Fitting a nanobody to a charged site on an L7Ae family protein

How do you hold on to a surface that is already comfortable in water? The site in front of us mixes arginine, lysine and aspartate with a few hydrophobic side chains on neighbouring loops. A binder that covers a charged group displaces some of its water, and has to offer something in return.

Our target is a ribosomal L7Ae/L30e/S12e/Gadd45 family protein from the DPANN group, and our binder is a nanobody of 126 residues.

The target sequence: MSVEDLKKIINENIIIGTDRVIKGLKNNKIKKVFLASNCKKQTKEDILHYAKLGKIQVVELNIPNEEVGIVCKKPFSISVIGY

The starting nanobody: EVQLVESGGGLVQAGGSLRLFCAASGFTSGYYLMAWLRQAPGKRREWVADIDNGGIAFYADSVKDRFTISRDNAKNTVSLQMNSLKPEDTAIYFCARTRSGYIDVDSENPDNYAYWGQGTQVTVSS

Computed backbone of the complex, before any changes:
């Protein structure tokens, strides 16, 4: 799983941000989660917890949140994405 | 300066429907959350629903399946369709928005909204 997988979905309705992705996981609105390489430990643990409950794949990217924002064509850094 | 103006409130019988509108003006570009919150007499302001730029919405459990939030980016409007209204839905309804770039926030916490409308009264009679 790679940055290439993220690029394929950026034009779809992606969910951005830790709180919103967690809400999406709780509401069964998410098929996959992407984490930036520098995602904070507590954020990663929280995401993994809710994703495990829903059996949702979590992909840890090899690029930092600044580069995730660029890939997603957003003017801000992104640590967590839901699809 | 961002300005939000609500409309569409009024008096309605229980079981009825209303549609609220929020018109945004000023600096409307960027990525941010739009939301509806409400305040009943003697109660704290509570989150009702929110929506992001892409149309992904979340709802409070008390209104889920009865209310629908929608956003029209071309018209800079947000609406709230309220169906199957109950007396407990009686409140002042506020349109609110986060600062641009502030989308990774607890949208249920009113303190995370930077811009607010004046509110529109919804009264549901039995």
């Amino acid at each position: 799983m790679s940055v290439e997988d993220l690029k394929k979905i950026i034009n779809e309705n992606i969910i951005i941000g830790t709180d919103r992705v967690i809400k999406g996981l709780k509401n069964n609105k998410i098929k996959k989660v992407f984490l930036a390489s520098n995602c904070k430990k507590q954020t990663k643990e929280d995401i993994l917890h809710y994703a495990k409950l829903g059996k949702i794949q979590v992909v840890e990217l090899n690029i930092p949140n600044e580069e995730v924002g660029i890939v997603c064509k957003k003017p801000f850094s992104i640590s967590v994405i839901g699809y | 300066e961002v300005q939000l103006v609500e409309s569409g409130g009024g008096l309605v019988q229980a079981g009825g429907s209303l549609r609220l509108f929020c018109a945004a003006s000023g600096f409307t570009s960027g990525y941010y959350l739009m939301a509806w919150l409400r305040q009943a007499p003697g109660k704290r302001r509570e989150w009702v629903a929110d929506i992001d730029n892409g149309g992904i919405a979340f709802y409070a459990d008390s209104v889920k399946d009865r209310f629908t939030i929608s956003r029209d980016n071309a018209k800079n409007t947000v609406s709230l369709q309220m169906n199957s209204l109950k007396p407990e839905d009686t409140a002042i309804y506020f349109c609110a928005r986060t600062r641009s770039g502030y989308i990774d926030v607890d949208s249920e916490n009113p303190d995370n909204y930077a811009y607010w409308g004046q509110g529109t009264q919804v009264t549901v009679s039995s």

Every structure and every change in binding here comes from a computer prediction, with nothing measured at the bench. Numbering runs sequentially along each chain and follows no antibody scheme.

At the start, the binder's CDR2 meets a target helix, with D50 and D52 forming salt bridges to the target's R20 and the binder's F58 lying alongside. CDR3 reaches the target's D19 and K23, while the binder's Y31 and I103 rest against the target's F76. A script chooses the mutations, and each candidate is built on and compared with the best design so far, the incumbent.

Consider N112S. Relative to the starting design, predicted affinity is essentially unchanged. This CDR3 position makes no lasting contact with the target as either asparagine or serine, so there is presumably little to gain or lose. The starting design remains the incumbent.

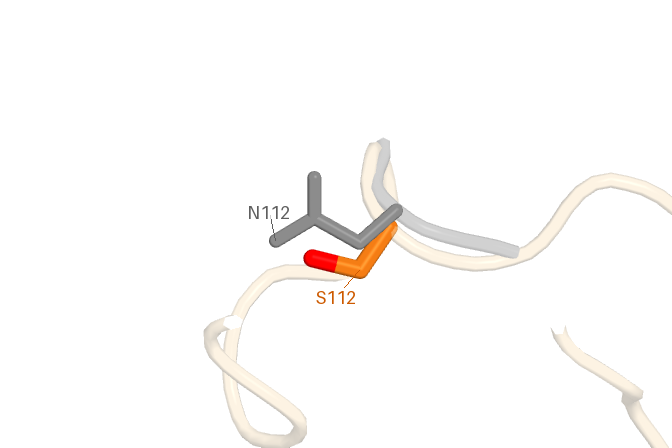
N112S, with no target residue near enough to draw; in the close-ups, the old side chain is gray, the new one orange and target residues blue. Throughout, dashed lines are the polar contacts of just the one model drawn; some don't hold up in repeat predictions, and the text doesn't count them.

In the model, Y31Q/V105N appears to compromise binding. The binder's Y31, in CDR1, lies against the target's K74 and F76, while V105 in CDR3 only grazes the target's D19. The candidate cannot be placed reliably, so its new contacts are unknown. Losing an aromatic face is a plausible cost, but we cannot separate the mutations, and neither is kept.

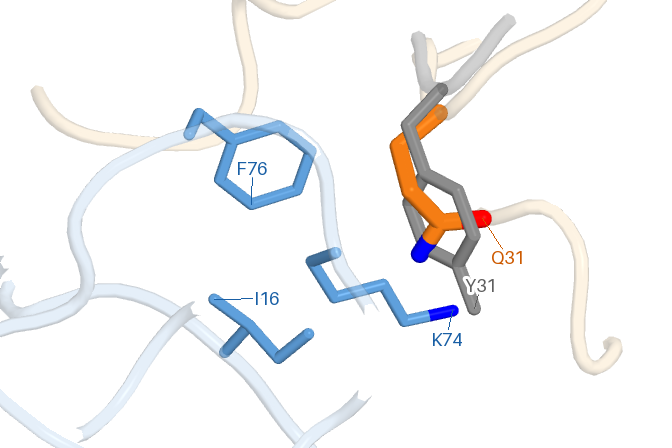
Y31Q beside the target's I16, K74 and F76.

Next comes D50E, and predicted binding rises. Both acids at this CDR2 position form salt bridges with the target's R20 and K23, but glutamate is one methylene longer and may reach them more comfortably. Nearby, the binder's D52 settles against R20, and its S107 gains a hydrogen bond to the target's D19. The binder's D106, however, loses a backbone hydrogen bond to D19 and sits close to that like charge. This candidate becomes the incumbent.

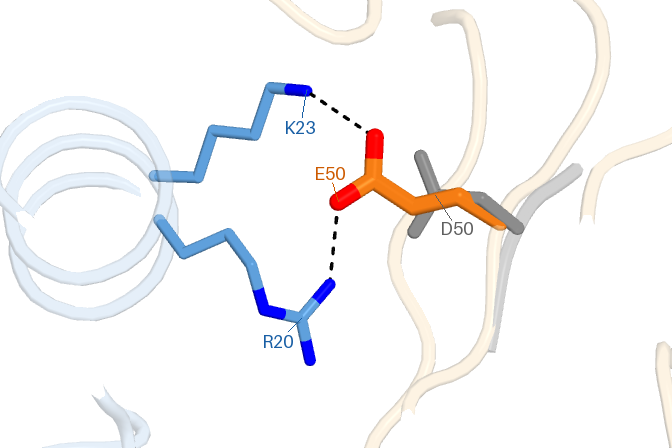
D50E with the target's R20 and K23.

For E50D/D104N, modelled binding deteriorates. The binder's D104, in CDR3, touches the target's G17 and hydrogen bonds to the backbone of T18. Asparagine keeps both, rests against T18 and also bonds to the backbone of the target's D19. That looks attractive, but position 50 is shortened at the same time, which may outweigh any benefit even though its salt bridges survive. The incumbent stays.

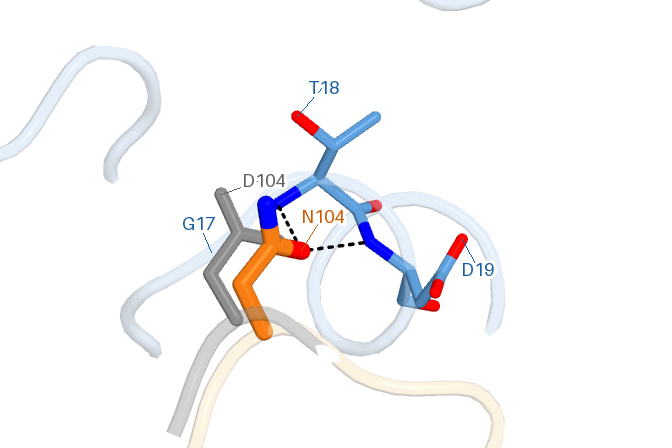
D104N next to the target's G17, T18 and D19.

Now take E50D/I56V. Against the incumbent, computed affinity is lowered. In CDR2, I56 covers the target's N13 and I15 and makes a backbone hydrogen bond to its R20. The smaller valine keeps the bond and I15 but lets go of N13, while the binder's D50 still pairs with the target's R20 and K23. Either shortening could be responsible, and both are discarded.

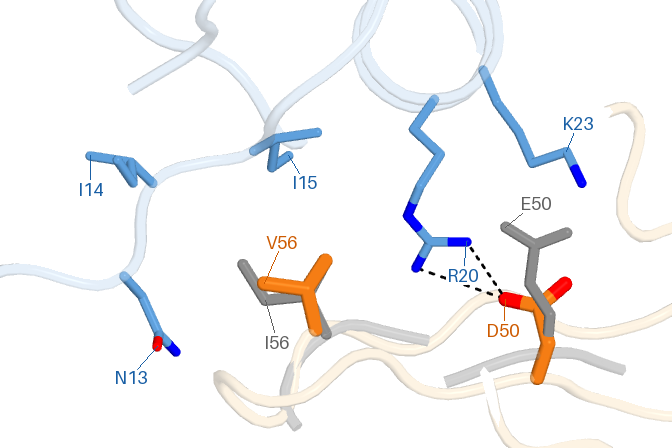
E50D/I56V among the target's N13, I14, I15, R20 and K23.

By the prediction, G54I/I56L/A57D appears to compromise binding severely. In the incumbent's CDR2, G54 skims the target's N13, I56 lies over N13 and I15, and A57 makes a backbone hydrogen bond to the target's K29. Added bulk, different branching and a new charge may together be too much for this short stretch. No dependable complex emerges to show which matters, and the incumbent stands.

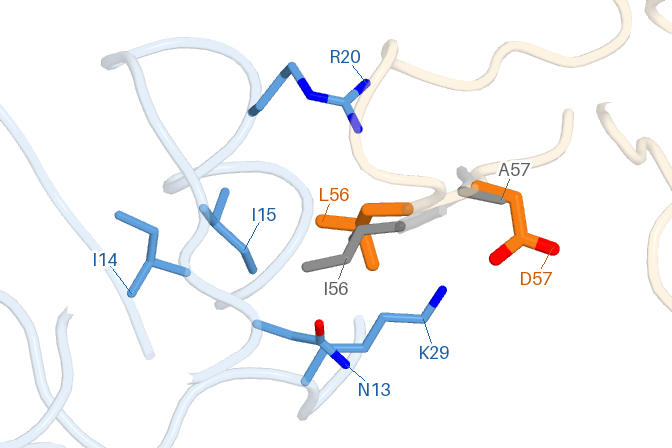
I56L/A57D with the target's N13, I15, R20 and K29.

With Y31L/F58M/I103G, binding drops sharply, according to the model. The binder's F58 spreads its ring across the target's R20, K23, G24, N27 and K29. The binder's Y31 meets the target's K74 and F76, and its I103 meets the target's I16. Removing two rings and a whole aliphatic side chain probably strips away too much packing surface, though the candidate's position is too uncertain to check. Nothing carries forward.

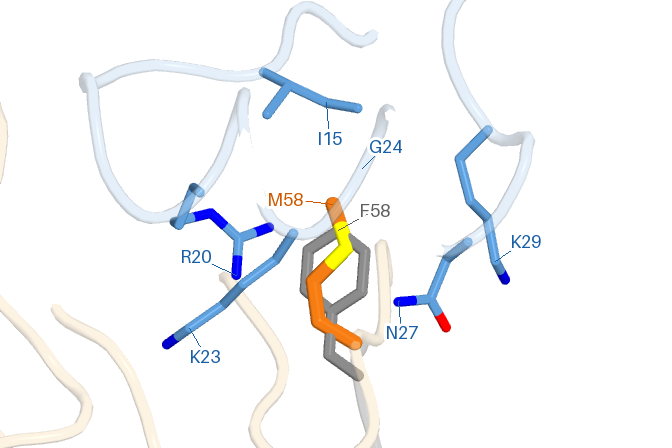
F58M against the target's R20, K23, G24, N27 and K29.

For E50D/Y102D, predicted binding persists about unchanged. Position 102 in CDR3 has no stable target contact before or after, and the binder's D50 retains its salt bridges. The binder's I103 gains the target's F76 and I78, while contacts with the target's K74, G17 and D19 are lost. Something seems to offset the expected cost of the shorter acid, but the contacts do not settle what. We keep the incumbent.

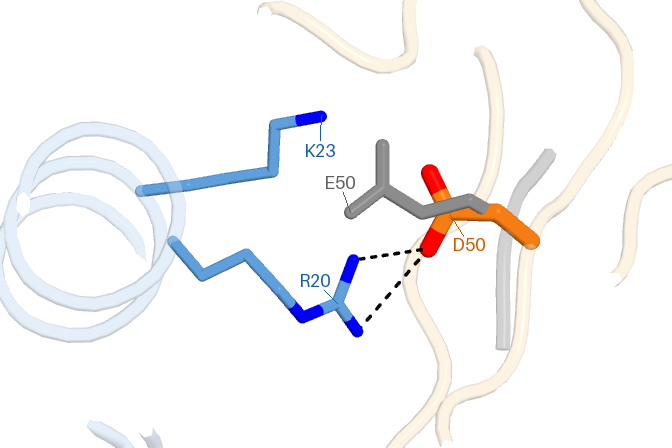
E50D facing the target's R20 and K23.

Consider E50D/I103V/S107P. Its predicted affinity is lower than the incumbent's. The binder's S107, in CDR3, hydrogen bonds to the target's D19 and K23, whereas proline, with neither a hydroxyl nor a backbone NH, merely brushes them. The binder's D50 now pairs with the target's R20 alone, and V103 touches the target's I16 and F76. A thinner polar network is a reasonable explanation, though no mutation is isolated. The candidate is set aside.

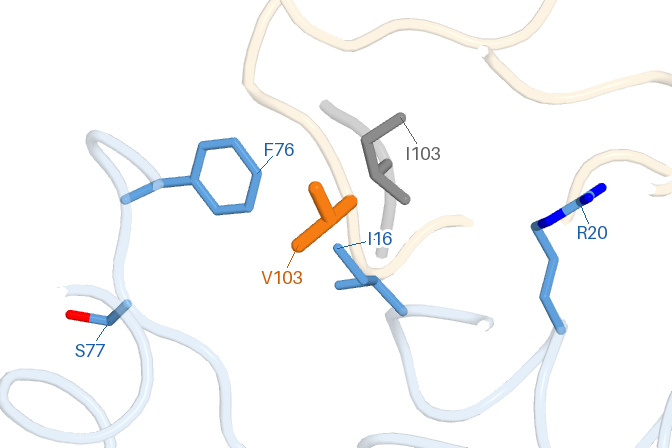
I103V near the target's I16, R20, F76 and S77.

In the calculation, I56W/F58Y/S107R appears to weaken binding greatly. Tryptophan is much larger than the isoleucine that fits against the target's N13 and I15, and tyrosine adds a hydroxyl to the ring along the helix. Arginine brings positive charge to where serine bonds with the target's K23. Crowding and repulsion are both possible, but without a trustworthy structure they remain guesses. The incumbent is unchanged.

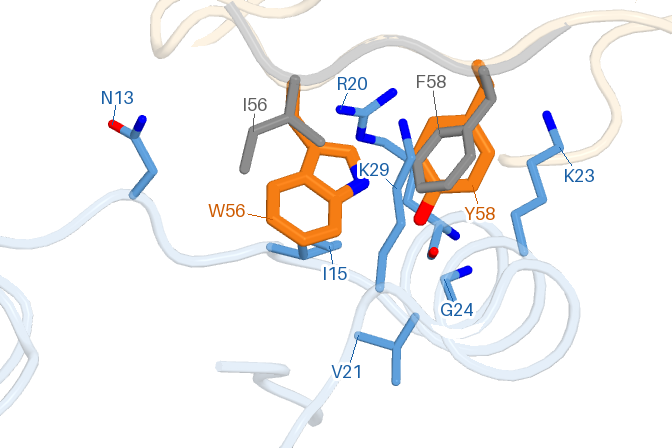
I56W/F58Y laid onto the earlier design's pose, with the target's N13, I15, R20, K23 and K29.

We turn to L33I/D106E/S107T, and modelled binding rises. In CDR1, I33 rests against the target's R20 just as leucine does. In CDR3, E106 only grazes the target's D19, apparently easing the close approach of like charges seen with aspartate. The binder's T107 keeps serine's hydrogen bonds to the target's D19 and K23 and adds a backbone bond to D19. A better fit around D19 is plausible, but the credit belongs to the set, and all three enter the new incumbent.

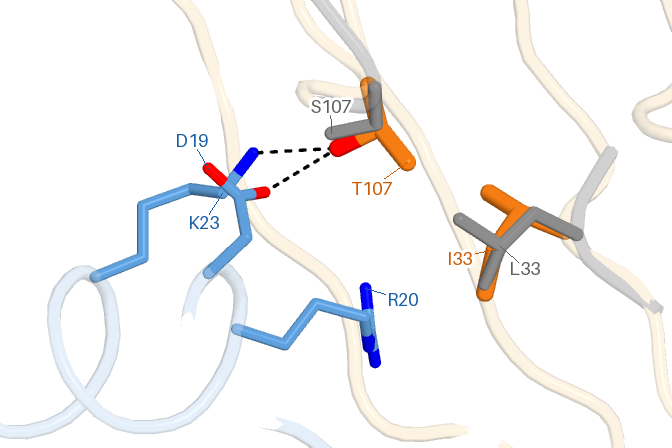
L33I/S107T with the target's D19, R20 and K23.

For E50D on its own, predicted binding deteriorates. The salt bridges to the target's R20 and K23 remain, but the binder's T107 loses a hydrogen bond to the target's D19. This mirrors the earlier D50E result and suggests that the length of the acid influences how the neighbouring loop sits. E50 stays.

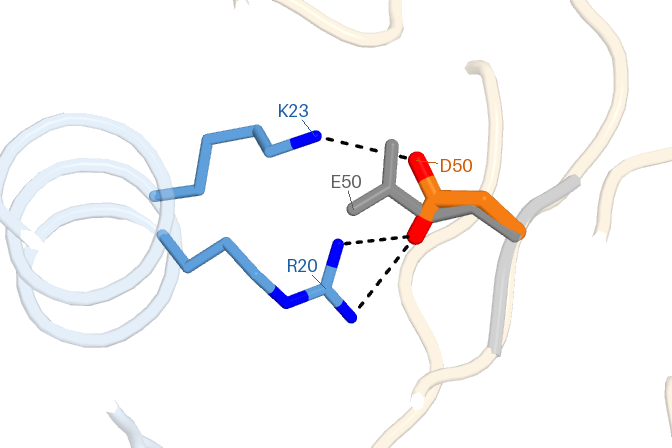
E50D alongside the target's R20 and K23.

Now consider Y31D/G54R/F58Y. Computed affinity falls far below the incumbent's. The binder's Y31, by now against the target's I16 and F76, becomes an aspartate that leaves I16 and forms a salt bridge with the target's K74. Where glycine hardly reaches the target, R54 touches its I14 and bonds to the backbone of I10 and E12, but also approaches the positive K74. The binder's Y58 bonds to the backbone of the target's R20 and G24 and loses N27. The new polar contacts may fail to repay the repulsion and displaced water. None of these mutations is kept.

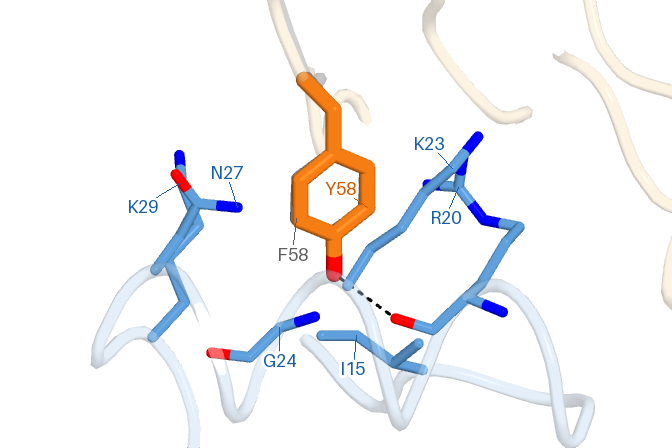
F58Y among the target's R20, K23, G24, N27 and K29.

By the model's account, Y31D/E50D/G101E appears to compromise binding heavily. The binder's D31 again exchanges the target's I16 for a salt bridge to K74, and D50 keeps its usual partners. In CDR3, E101 presses against the target's F76, which glycine only skims, and the binder's I103 loses that ring. Acids are probably poor company for a hydrophobic patch, although the shorter residue 50 may contribute too. The incumbent holds.

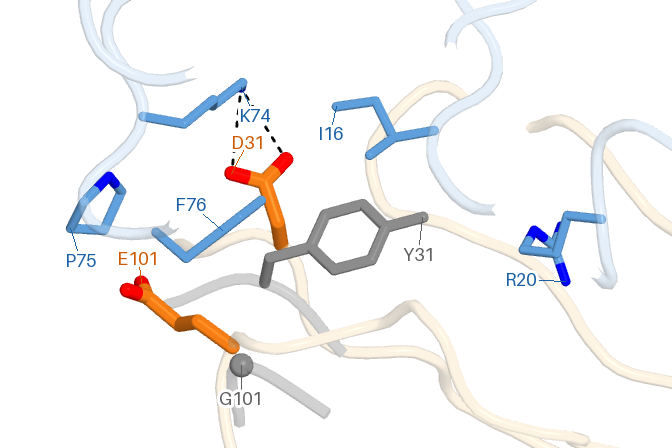
Y31D/G101E near the target's I16, K74, P75 and F76.

With E50W, predicted binding drops steeply. The glutamate that pairs with the target's R20 and K23 gives way to a large neutral ring, and the model finds no convincing arrangement for the complex. Tryptophan can stack against cations, but here the lost charge, the added bulk or both seem to dominate. We retain glutamate.

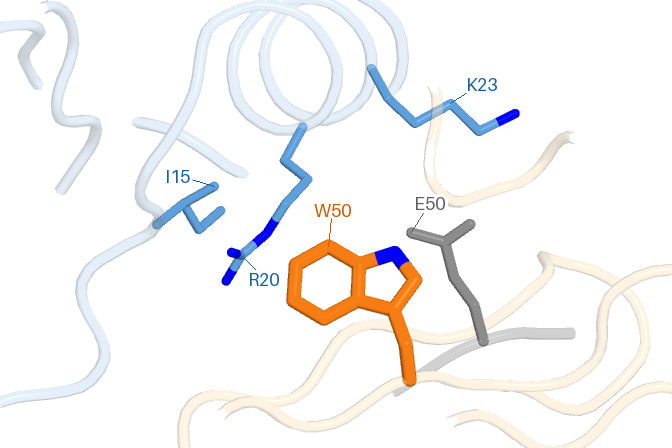
E50W beside the target's I15, R20 and K23.

For I103V/N112S, computed binding improves. The incumbent's I103 touches the target's I16, F76 and I78, and valine keeps I16 and F76. The binder's position 112 still has no lasting contact. Since N112S alone is neutral in the starting design, valine is the likelier cause, although it is not tested alone and also appears in a weaker candidate with E50D/S107P. The contacts do not explain the gain. Both mutations pass into the new incumbent.

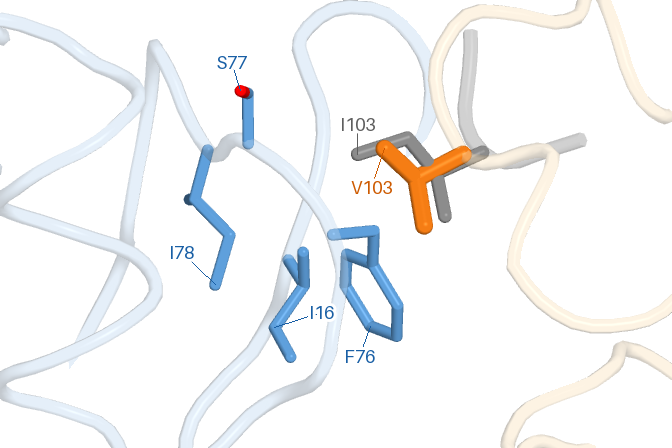
I103V with the target's I16, F76, S77 and I78.

Take D104I/E106R/E108Q. Relative to the incumbent, predicted affinity is greatly lowered. Of these CDR3 acids, D104 lightly touches the target's G17 and T18, E106 brushes its D19, and E108 forms a salt bridge with its K23. The candidate cannot be positioned with any certainty. Removing that bridge and making the loop more positive probably suits this basic site badly, so the incumbent remains.

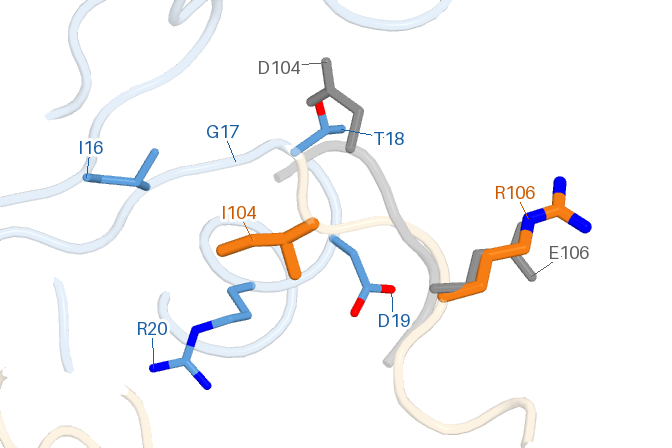
D104I/E106R laid onto the earlier design's pose, with the target's G17, T18, D19 and R20.

In the prediction, G54A appears to be neutral. Glycine and alanine at this CDR2 position both make only glancing contact with the target's N13. There seems to be room for a methyl group but little for it to do, and the mutation is not adopted.

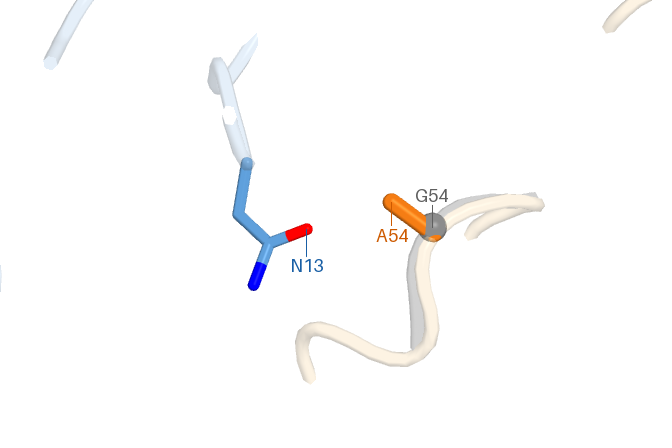
G54A next to the target's N13.

The best design overall therefore carries L33I/D50E/I103V/D106E/S107T/N112S. It is predicted to bind far better than the starting nanobody, and its interface is modelled with confidence.

Its sequence: EVQLVESGGGLVQAGGSLRLFCAASGFTSGYYIMAWLRQAPGKRREWVAEIDNGGIAFYADSVKDRFTISRDNAKNTVSLQMNSLKPEDTAIYFCARTRSGYVDVETENPDSYAYWGQGTQVTVSS

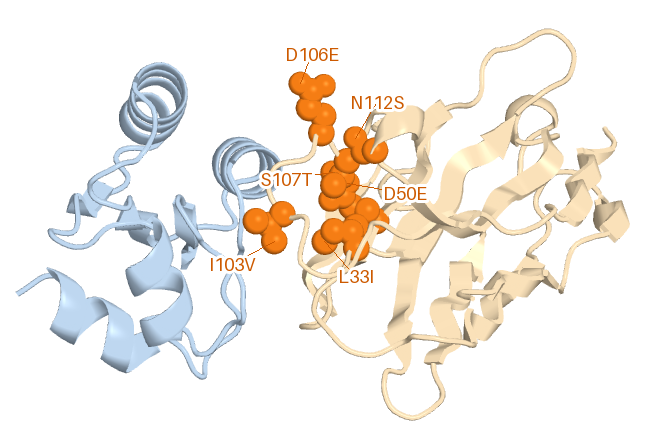
The whole final complex, with the target pale blue, the binder pale orange and side chains that differ from the start shown as orange spheres.

So what does this target want from a binder? The predictions favor acids facing its R20 and K23, supplied by the binder's E50, D52 and E108. Position 50 has the cleanest evidence: when nothing else changes, glutamate does better than aspartate and far better than tryptophan. They also favor a small hydroxyl side chain at binder position 107, linking the target's D19 and K23, with threonine succeeding in the company of I33 and E106.

Around that polar centre, the predictions favor hydrophobic surfaces. The binder's F58 lies along the helix, I33 meets the target's R20, I56 covers the target's N13 and I15, and Y31 and the compact V103 share the target's I16 and F76. The warnings come mostly from combined mutations and are less certain: avoid crowding CDR2, giving up the aromatic rings, placing acids against the hydrophobic patch or stripping negative charge from CDR3. At this site, an extra hydrogen bond or salt bridge is no guarantee of better predicted binding.